The binder covered a largely helical face of an Xcc1710-like domain-containing protein from Pseudomonadota. Nonpolar side chains from a target helix and the neighbouring strands formed a patch there, bordered by polar and charged residues.

Target sequence: MDITEDIADAKFMITGYKSDCVLINHEPHHKSVIVSPDTLISPWEVTDISQLSETTLASILDNHPENGLPEIVIMGTGETLILPEPKIIALFAQHQIGLETMNTSAACRTYGILVAEGRKATAAIIF

Starting minibinder, 83 residues: NSYSAKEYASMADTILFLAKEMFEKKGLSKKYKKSLEKMKDIFRKNGEFTEEVLEELVAAFREFGPEEDSERFRRMLRRLLPQ

Folding the sequences together gives this model.
Amino acid sequence: MDITEDIADAKFMITGYKSDCVLINHEPHHKSVIVSPDTLISPWEVTDISQLSETTLASILDNHPENGLPEIVIMGTGETLILPEPKIIALFAQHQIGLETMNTSAACRTYGILVAEGRKATAAIIF
Amino acid sequence: NSYSAKEYASMADTILFLAKEMFEKKGLSKKYKKSLEKMKDIFRKNGEFTEEVLEELVAAFREFGPEEDSERFRRMLRRLLPQ
């Protein structure tokens, strides 16, 4: 399924998804990714939600004066929703970052709409 | 067919999240629960995301949600219509 492509100012766009990959700028990524309008981490080493930690989330949670933190992270957990451990939820709250988990196809769509609306969003897609 | 039902359910999740987020930003509490319940009913009654379904969802949003945001919600939903 293709995602709308009219988001003009983002360097990295989710342009589609399939059961085994996400399309970023029309290129398939079959392993987990972290993507924002200006940053792409592919592959991301997380393959299961139980692997989330301060270390595996460092690329999202590390604050730099020039980069800032995302307003919201949309986490895609596969074909079904899988909730992260309470410590992970607390970690995002501690950094004042919204965390929303959903199945991967919903995550891809939600990320695309938030970016089109100018929101500072990051998608974390786990394969 | 099963592929179509999966995509419909996924799109419904996206739309419900977007509506909920817009309501929460405006501080609307019990009104948004009624609007989301109506949207869930609209999705249950329909099996495809069409222009007609989109307008029903916008009407449900407008009935209980921030009136000034109804056109923004419509624009978001149009991005999800099939080509």
């Amino acid at each position: 399924m293709d995602i709308t492509e009219d988001i003009a100012d983002a360097k990295f766009m989710i342009t589609g998804y399939k059961s085994d990959c996400v399309l970023i700028n029309h290129e398939p990524h079959h392993k987990s990714v972290i993507v924002s309008p200006d940053t792409l981490i592919s592959p991301w080493e997380v393959t299961d939600i139980s692997q989330l930690s301060e270390t595996t989330l460092a690329s999202i949670l590390d604050n730099h004066p020039e980069n800032g933190l995302p307003e919201i992270v949309i986490m895609g957990t596969g074909e079904t929703l899988i909730l992260p451990e309470p410590k992970i939820i607390a970690l995002f709250a501690q950094h004042q970052i919204g965390l929303e988990t959903m199945n991967t196809s919903a995550a891809c769509r939600t990320y695309g709409i938030l970016v089109a609306e100018g929101r500072k969003a990051t998608a974390a897609i786990i394969f | 067919n099963s592929y179509s039902a999966k995509e419909y359910a996924s799109m419904a999740d996206t739309i419900l999240f977007l509506a909920k987020e817009m309501f929460e930003k405006k501080g609307l509490s019990k009104k948004y629960k009624k609007s989301l319940e109506k949207m869930k009913d609209i999705f249950r009654k329909n099996g495809e995301f069409t222009e007609e379904v989109l307008e029903e969802l916008v009407a449900a949003f407008r009935e209980f949600g921030p009136e000034e945001d109804s056109e923004r919600f419509r624009r978001m939903l149009r991005r999800l219509l099939p080509q």

Helix 1 of the binder lay across this surface, setting F17 among target I72, I74, E100, M102 and T110, while helix 4 met target R109, I113 and E117. All structures and binding effects described here were computed, not measured. Each mutant was made from, and compared with, the best design so far, called the template. Swaps always refer to binder positions.

## Mutant 1: K6R+K25Y

In helix 1, K6 formed a salt bridge with target E79, and K25 formed one with target E71 while lying near the like charge of target R119. With both replaced, the modelled interaction got weaker. The mutant could not be placed reliably on the target, and neither swap could be blamed alone.

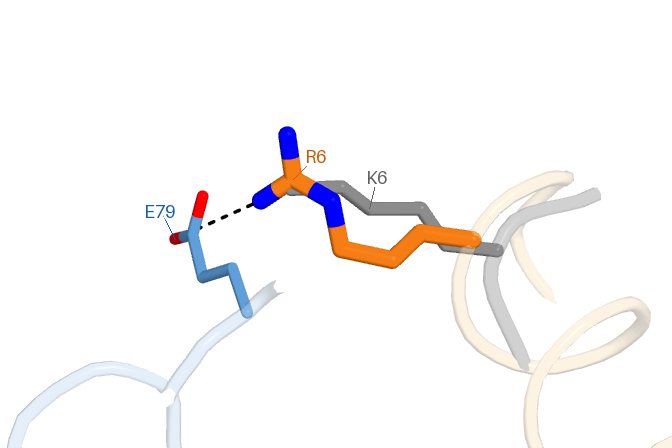
K6R near target E79, with the old side chain gray, the new one orange and the target's residues blue. Each close-up shows one of several predicted models, with close polar atoms joined by dashes; the description keeps to bonds found in a majority of the models.

## Mutant 2: S10A

S10, in helix 1, hydrogen-bonded to target S105, R109 and the backbone of A106. The alanine mutant was expected to be a weaker binder. Its position on the target was uncertain, but removing the hydroxyl that made those bonds was a plausible cause.

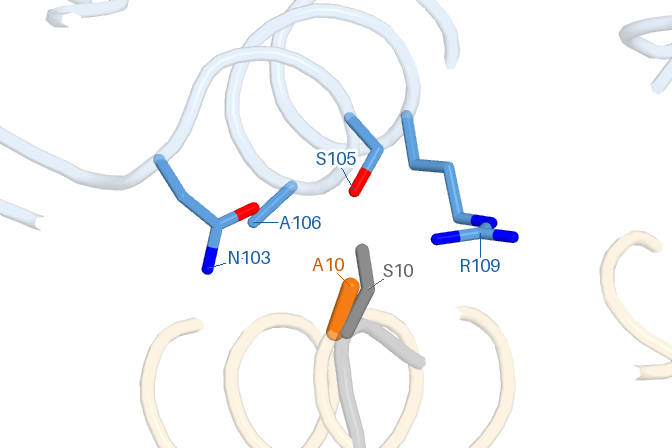
S10A laid onto the earlier design's pose, with target N103, S105, A106 and R109.

## Mutant 3: R72A+L80W

On helix 4, R72 paired with target E117, and L80 rested against target R109 and I113. The double swap made the modelled interaction far weaker and left no dependable pose. A lost salt bridge or the bulk of tryptophan could have been responsible.

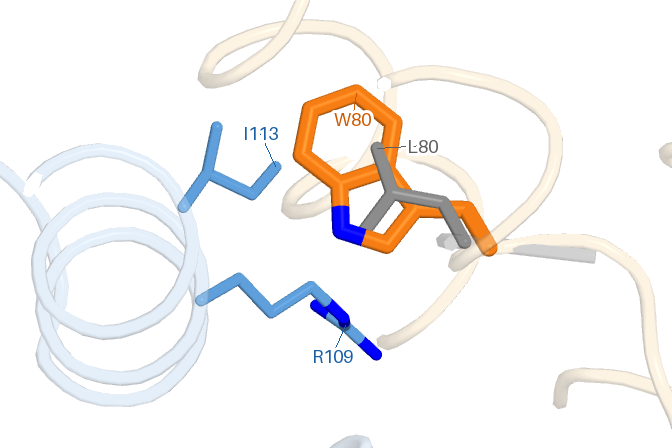
L80W laid onto the earlier design's pose, beside target R109 and I113.

## Mutant 4: K20R

K20, in helix 1, had no lasting contact with the target. With arginine there, the modelled interaction got stronger. R20 formed a salt bridge with target E100, probably because its longer side chain and broad guanidinium group reached the carboxylate more easily. This mutant became the template.

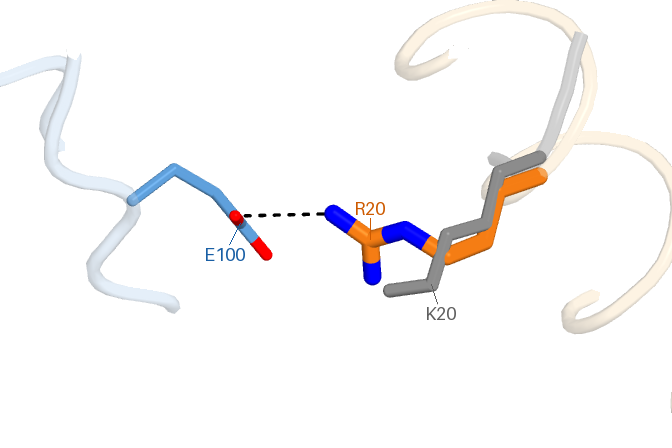
K20R beside target E100.

## Mutant 5: T14V

T14, in helix 1, hydrogen-bonded to the backbone of target A106 and to target T110, against which it also lay. Valine, similar in shape but with a methyl replacing the hydroxyl, was expected to give a stronger binder.

V14 nestled against the same two residues, while target R109 exchanged a hydrogen bond with binder S10 for one with binder Y3. Nonpolar packing apparently suited this spot better than a hydroxyl, which must shed water to enter an interface. The swap was kept.

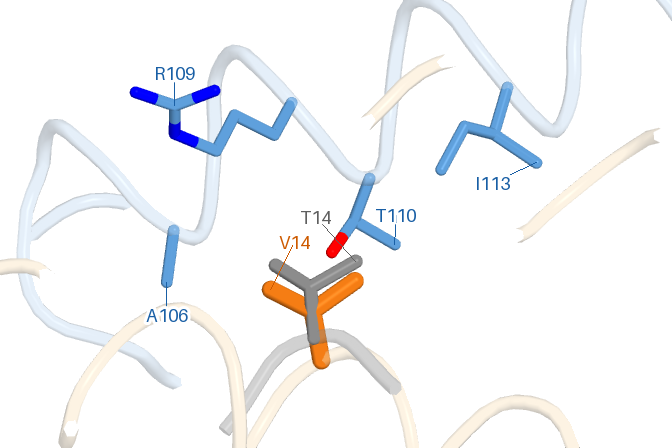
T14V among target A106, R109, T110 and I113.

## Mutant 6: E7M+E21R

In helix 1, E7 only grazed target Y17, whereas E21 made a salt bridge with target R119. The modelled interaction became far weaker when both were swapped.

The binder shifted, with M7 against target M102, N103 and A106, and R21 paired with target E71 but pressed against the positive R119. Despite other new contacts, binder Y3 lost target R109 and binder K6 lost target E79. Charge repulsion may have contributed, although the methionine's effect could not be separated from it.

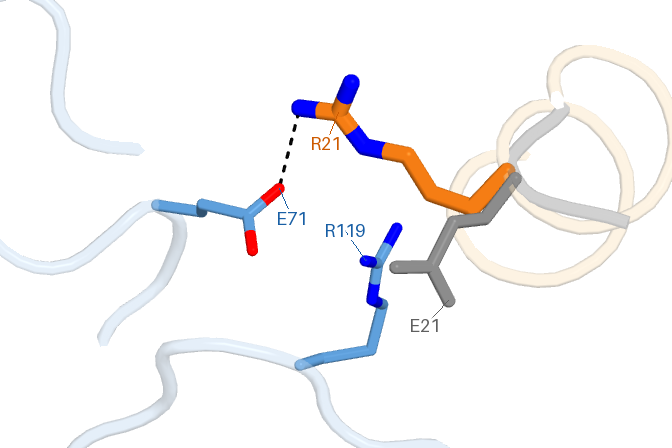
E21R with target E71 and R119, the old binder laid onto the new pose.

## Mutant 7: E37K+R72S

E37, in helix 2, made no persistent target contact, and R72 in this template leaned on target E117. The mutant was expected to be a stronger binder. Neither new side chain held on to the target, though binder V14 gained packing against target R109. The contacts did not clearly explain the gain. Both swaps were carried forward.

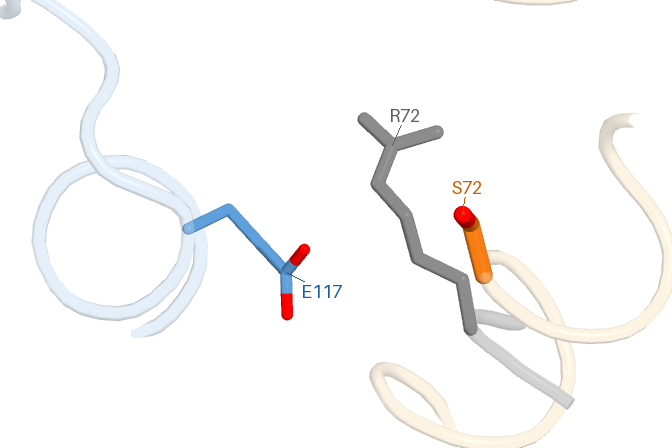
R72S near target E117.

## Mutant 8: E21A

E21 bridged to target R119 while sitting near the negative target E71. Trimming it to alanine left the modelled interaction much weaker. A21 found no stable partner, binder S10 lost its bond to the target A106 backbone, and binder V14 came away from target R109 and T110. The salt bridge seemed to help seat the helix, outweighing any repulsion.

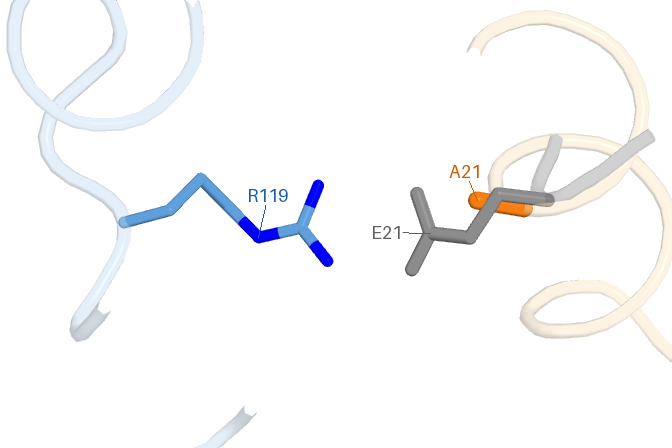
E21A near target R119.

## Mutant 9: K6D+R79W

K6 paired with target E79, and R79, in helix 4, lay against target I113 and A116. A far weaker binder was predicted from these swaps. W79 kept both packing partners, but D6 lost the salt bridge, and binder V14 lost target R109 and T110. Reversing the charge near a target glutamate was a plausible cause, though tryptophan may also have fitted poorly.

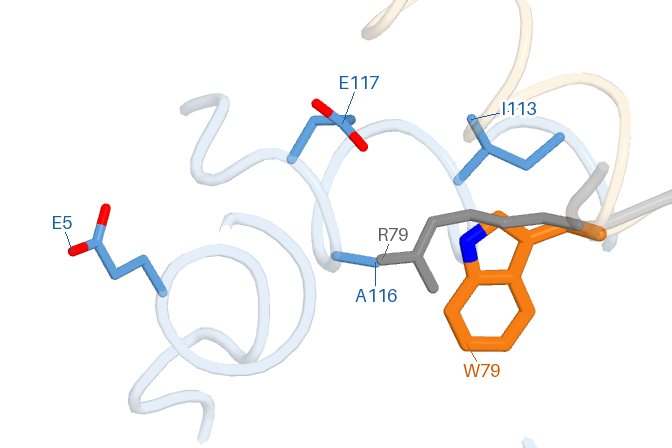
R79W with target E5, I113, A116 and E117.

## Mutant 10: Y3E+P66G

Both positions lay in loops. Y3 packed against and hydrogen-bonded to target R109, while P66 had no regular target partner. The modelled interaction was essentially unchanged, so the template stayed.

Neither new residue engaged the target. Binder E7 gained a salt bridge with target R109, perhaps offsetting the loss of the tyrosine contacts, of binder K6's bridge to target E79 and of some packing by binder V14.

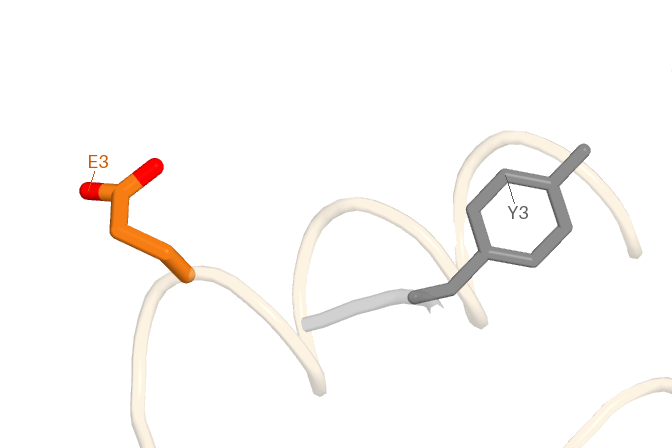
Y3E, the old binder laid onto the new pose, with no target residue close enough to draw.

## Mutant 11: M76I

M76, in helix 4, sat against target I113 and E117. Isoleucine made the modelled interaction far weaker, and no trustworthy pose emerged. Both residues are nonpolar, so shape probably mattered: methionine is long and flexible, whereas isoleucine branches next to the backbone.

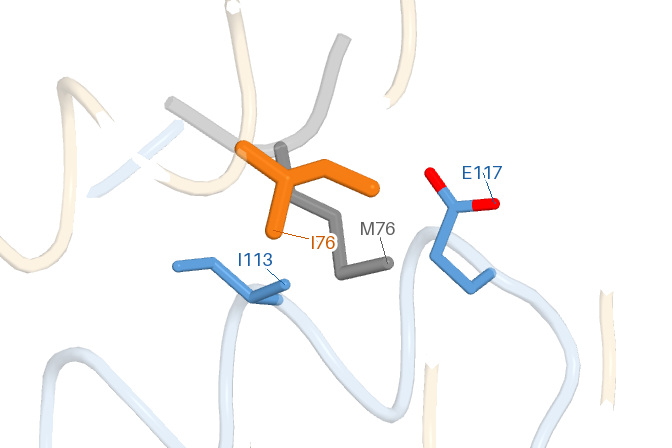
M76I with target I113 and E117.

## Mutant 12: S10A

In the current template, S10 hydrogen-bonded to target N103, S105 and the backbone of A106. Here the alanine mutant was expected to be a far weaker binder. A10 merely brushed target S105 and A106, and binder V14 lost its packing against target R109. A methyl group evidently offered little in exchange for the hydroxyl's bonds.

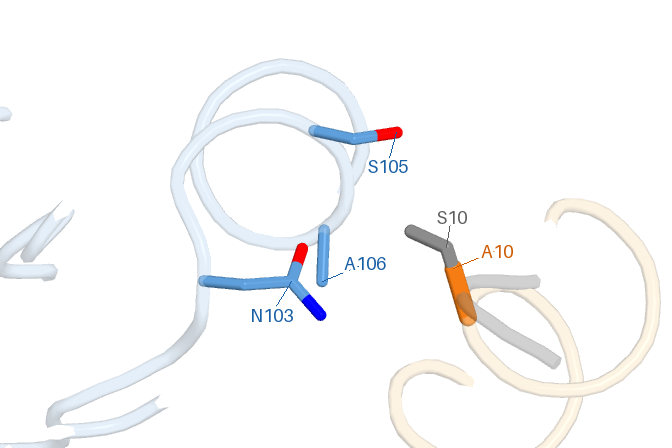
S10A beside target N103, S105 and A106.

## Mutant 13: R79I

R79 rested on target I113 and A116. When it alone became isoleucine, the modelled interaction got much weaker. I79 scarcely reached either residue. Arginine's long hydrocarbon stem can serve as a packing surface, and the shorter, branched side chain probably could not span the gap.

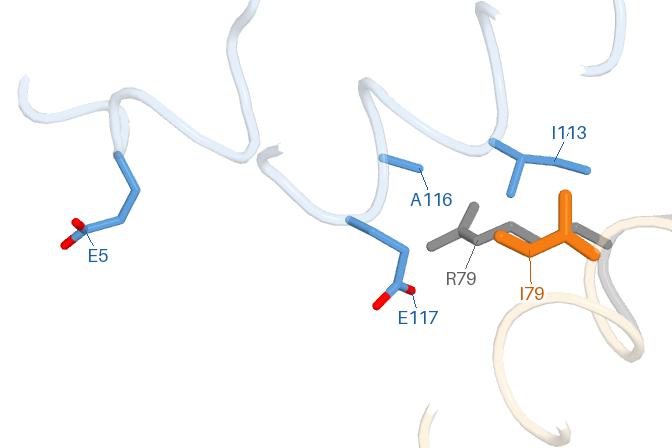
R79I with target E5, I113, A116 and E117.

## Mutant 14: E21V

Valine replaced the glutamate that paired with target R119 near target E71. The result was expected to be a far weaker binder. V21 made only glancing contact with target I72 and R119. Binder L18 and S72 gained contacts with target L114 and E117, respectively, but binder Y3 and K6 lost theirs with target R109 and E79. As with alanine, the missing negative charge was the likely problem.

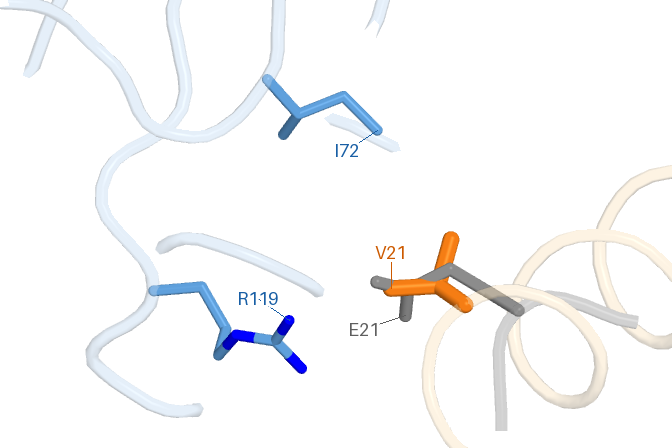
E21V beside target I72 and R119.

## Mutant 15: S2E+M11I

Neither S2, in the opening loop, nor M11, in helix 1, touched the target consistently. Swapping both strengthened the modelled interaction.

E2 remained free, but I11 packed against target R109, which also gained a salt bridge with binder E7 and lost its contacts with binder Y3 and V14. The new packing may have helped, but neither swap was tested alone. Both entered the template.

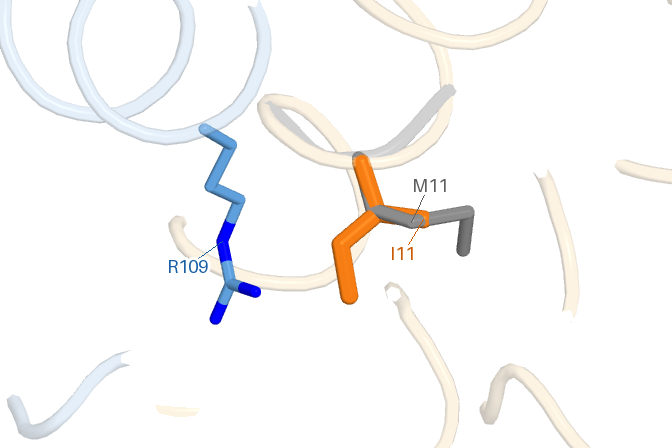
M11I beside target R109.

## Mutant 16: S10N+R79I

S10 bonded to target S105 and the A106 backbone, and R79 lay over target I113 and A116. This pair of swaps produced a much weaker modelled interaction. N10 bonded to target N103 instead, and I79 kept only target I113. Because R79I had already been costly alone, the asparagine's share remained unclear.

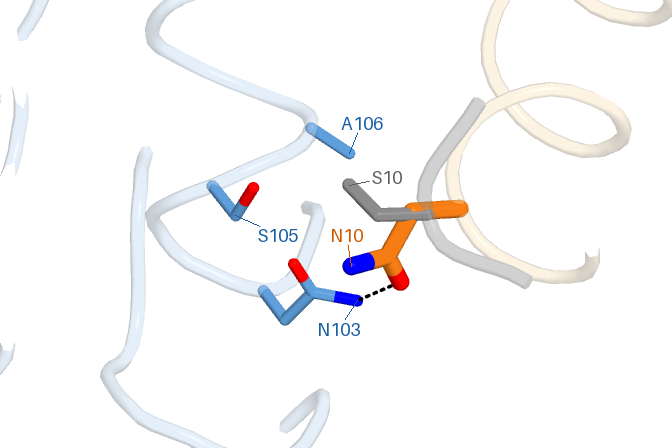
S10N with target N103, S105 and A106.

## Mutant 17: S10A

Alanine again replaced the serine bonded to target S105 and the A106 backbone, now with I11 as its neighbour in the binder. A weaker binder was expected. A10 only skimmed target N103, S105 and A106. Binder Y3 regained packing against target R109, but binder E7 lost its salt bridge there and binder V14 lost target T110. The same direction of change in three templates suggested that the hydroxyl itself mattered.

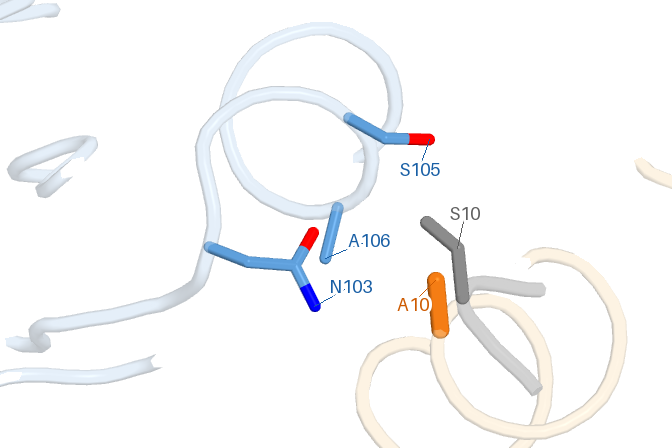
S10A near target N103, S105 and A106.

## Mutant 18: E21D

E21 still paired with target R119 close to target E71. With aspartate, one methylene shorter, the modelled interaction got stronger.

D21 kept the salt bridge but no longer lay close to target E71. Elsewhere, target R109 gained packing from binder Y3 and lost its bridge to binder E7. The shorter acid probably preserved the attraction with less repulsion, whereas alanine, valine and arginine had all given that attraction up. The swap was retained.

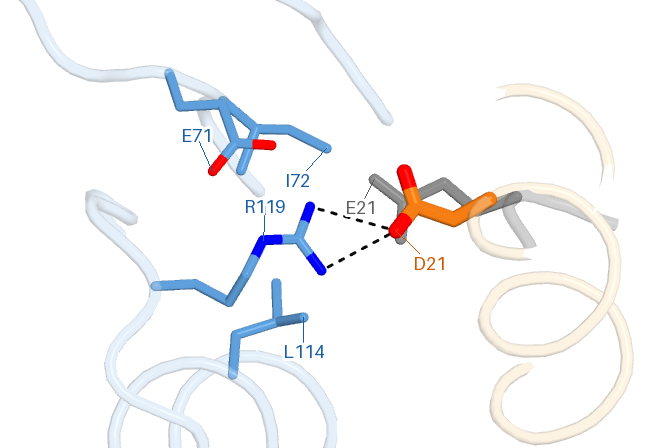
E21D among target E71, I72, L114 and R119.

## The resulting design

Mutant 18 was the best design overall, carrying S2E+M11I+T14V+K20R+E21D+E37K+R72S. It was expected to be a far stronger binder than the starting design, and its interface was predicted with confidence.

Final sequence: NEYSAKEYASIADVILFLARDMFEKKGLSKKYKKSLKKMKDIFRKNGEFTEEVLEELVAAFREFGPEEDSESFRRMLRRLLPQ

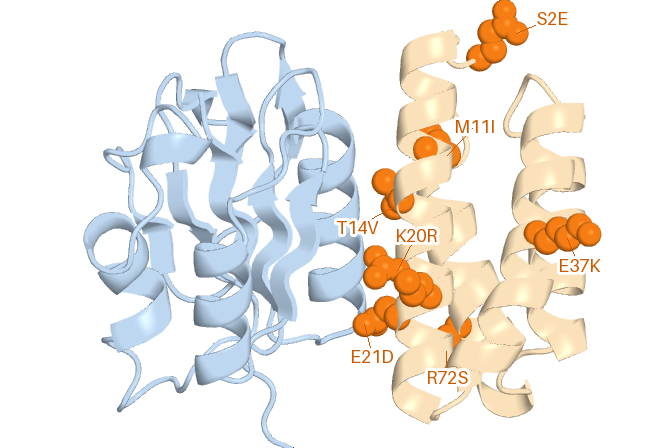
The whole final complex, with the target pale blue, the binder pale orange and the side chains that differ from the start as orange spheres.

## What the target asked of a binder

The predictions favored a nonpolar centre on binder helix 1, with V14 against target A106 and T110, and I11 against target R109. Binder F17 and L18 completed this face, although neither was varied. Beside it, they favored a small hydroxyl-bearing residue, S10, bonded to the target A106 backbone.

Around that centre, they favored complementary charges of suitable length: arginine at binder position 20 for target E100, and aspartate at 21 for target R119. Binder K6, K25 and R75 paired with target E79, E71 and E117, respectively, but their individual worth was not isolated. On helix 4, the long, flexible M76 and R79 were favored over target I113, alongside binder L80, which was changed only in a double mutant.

By these predictions, the changes to avoid were removing the hydroxyl at binder position 10, giving up the negative charge at 21, and placing a short, branched side chain such as isoleucine at 76 or 79.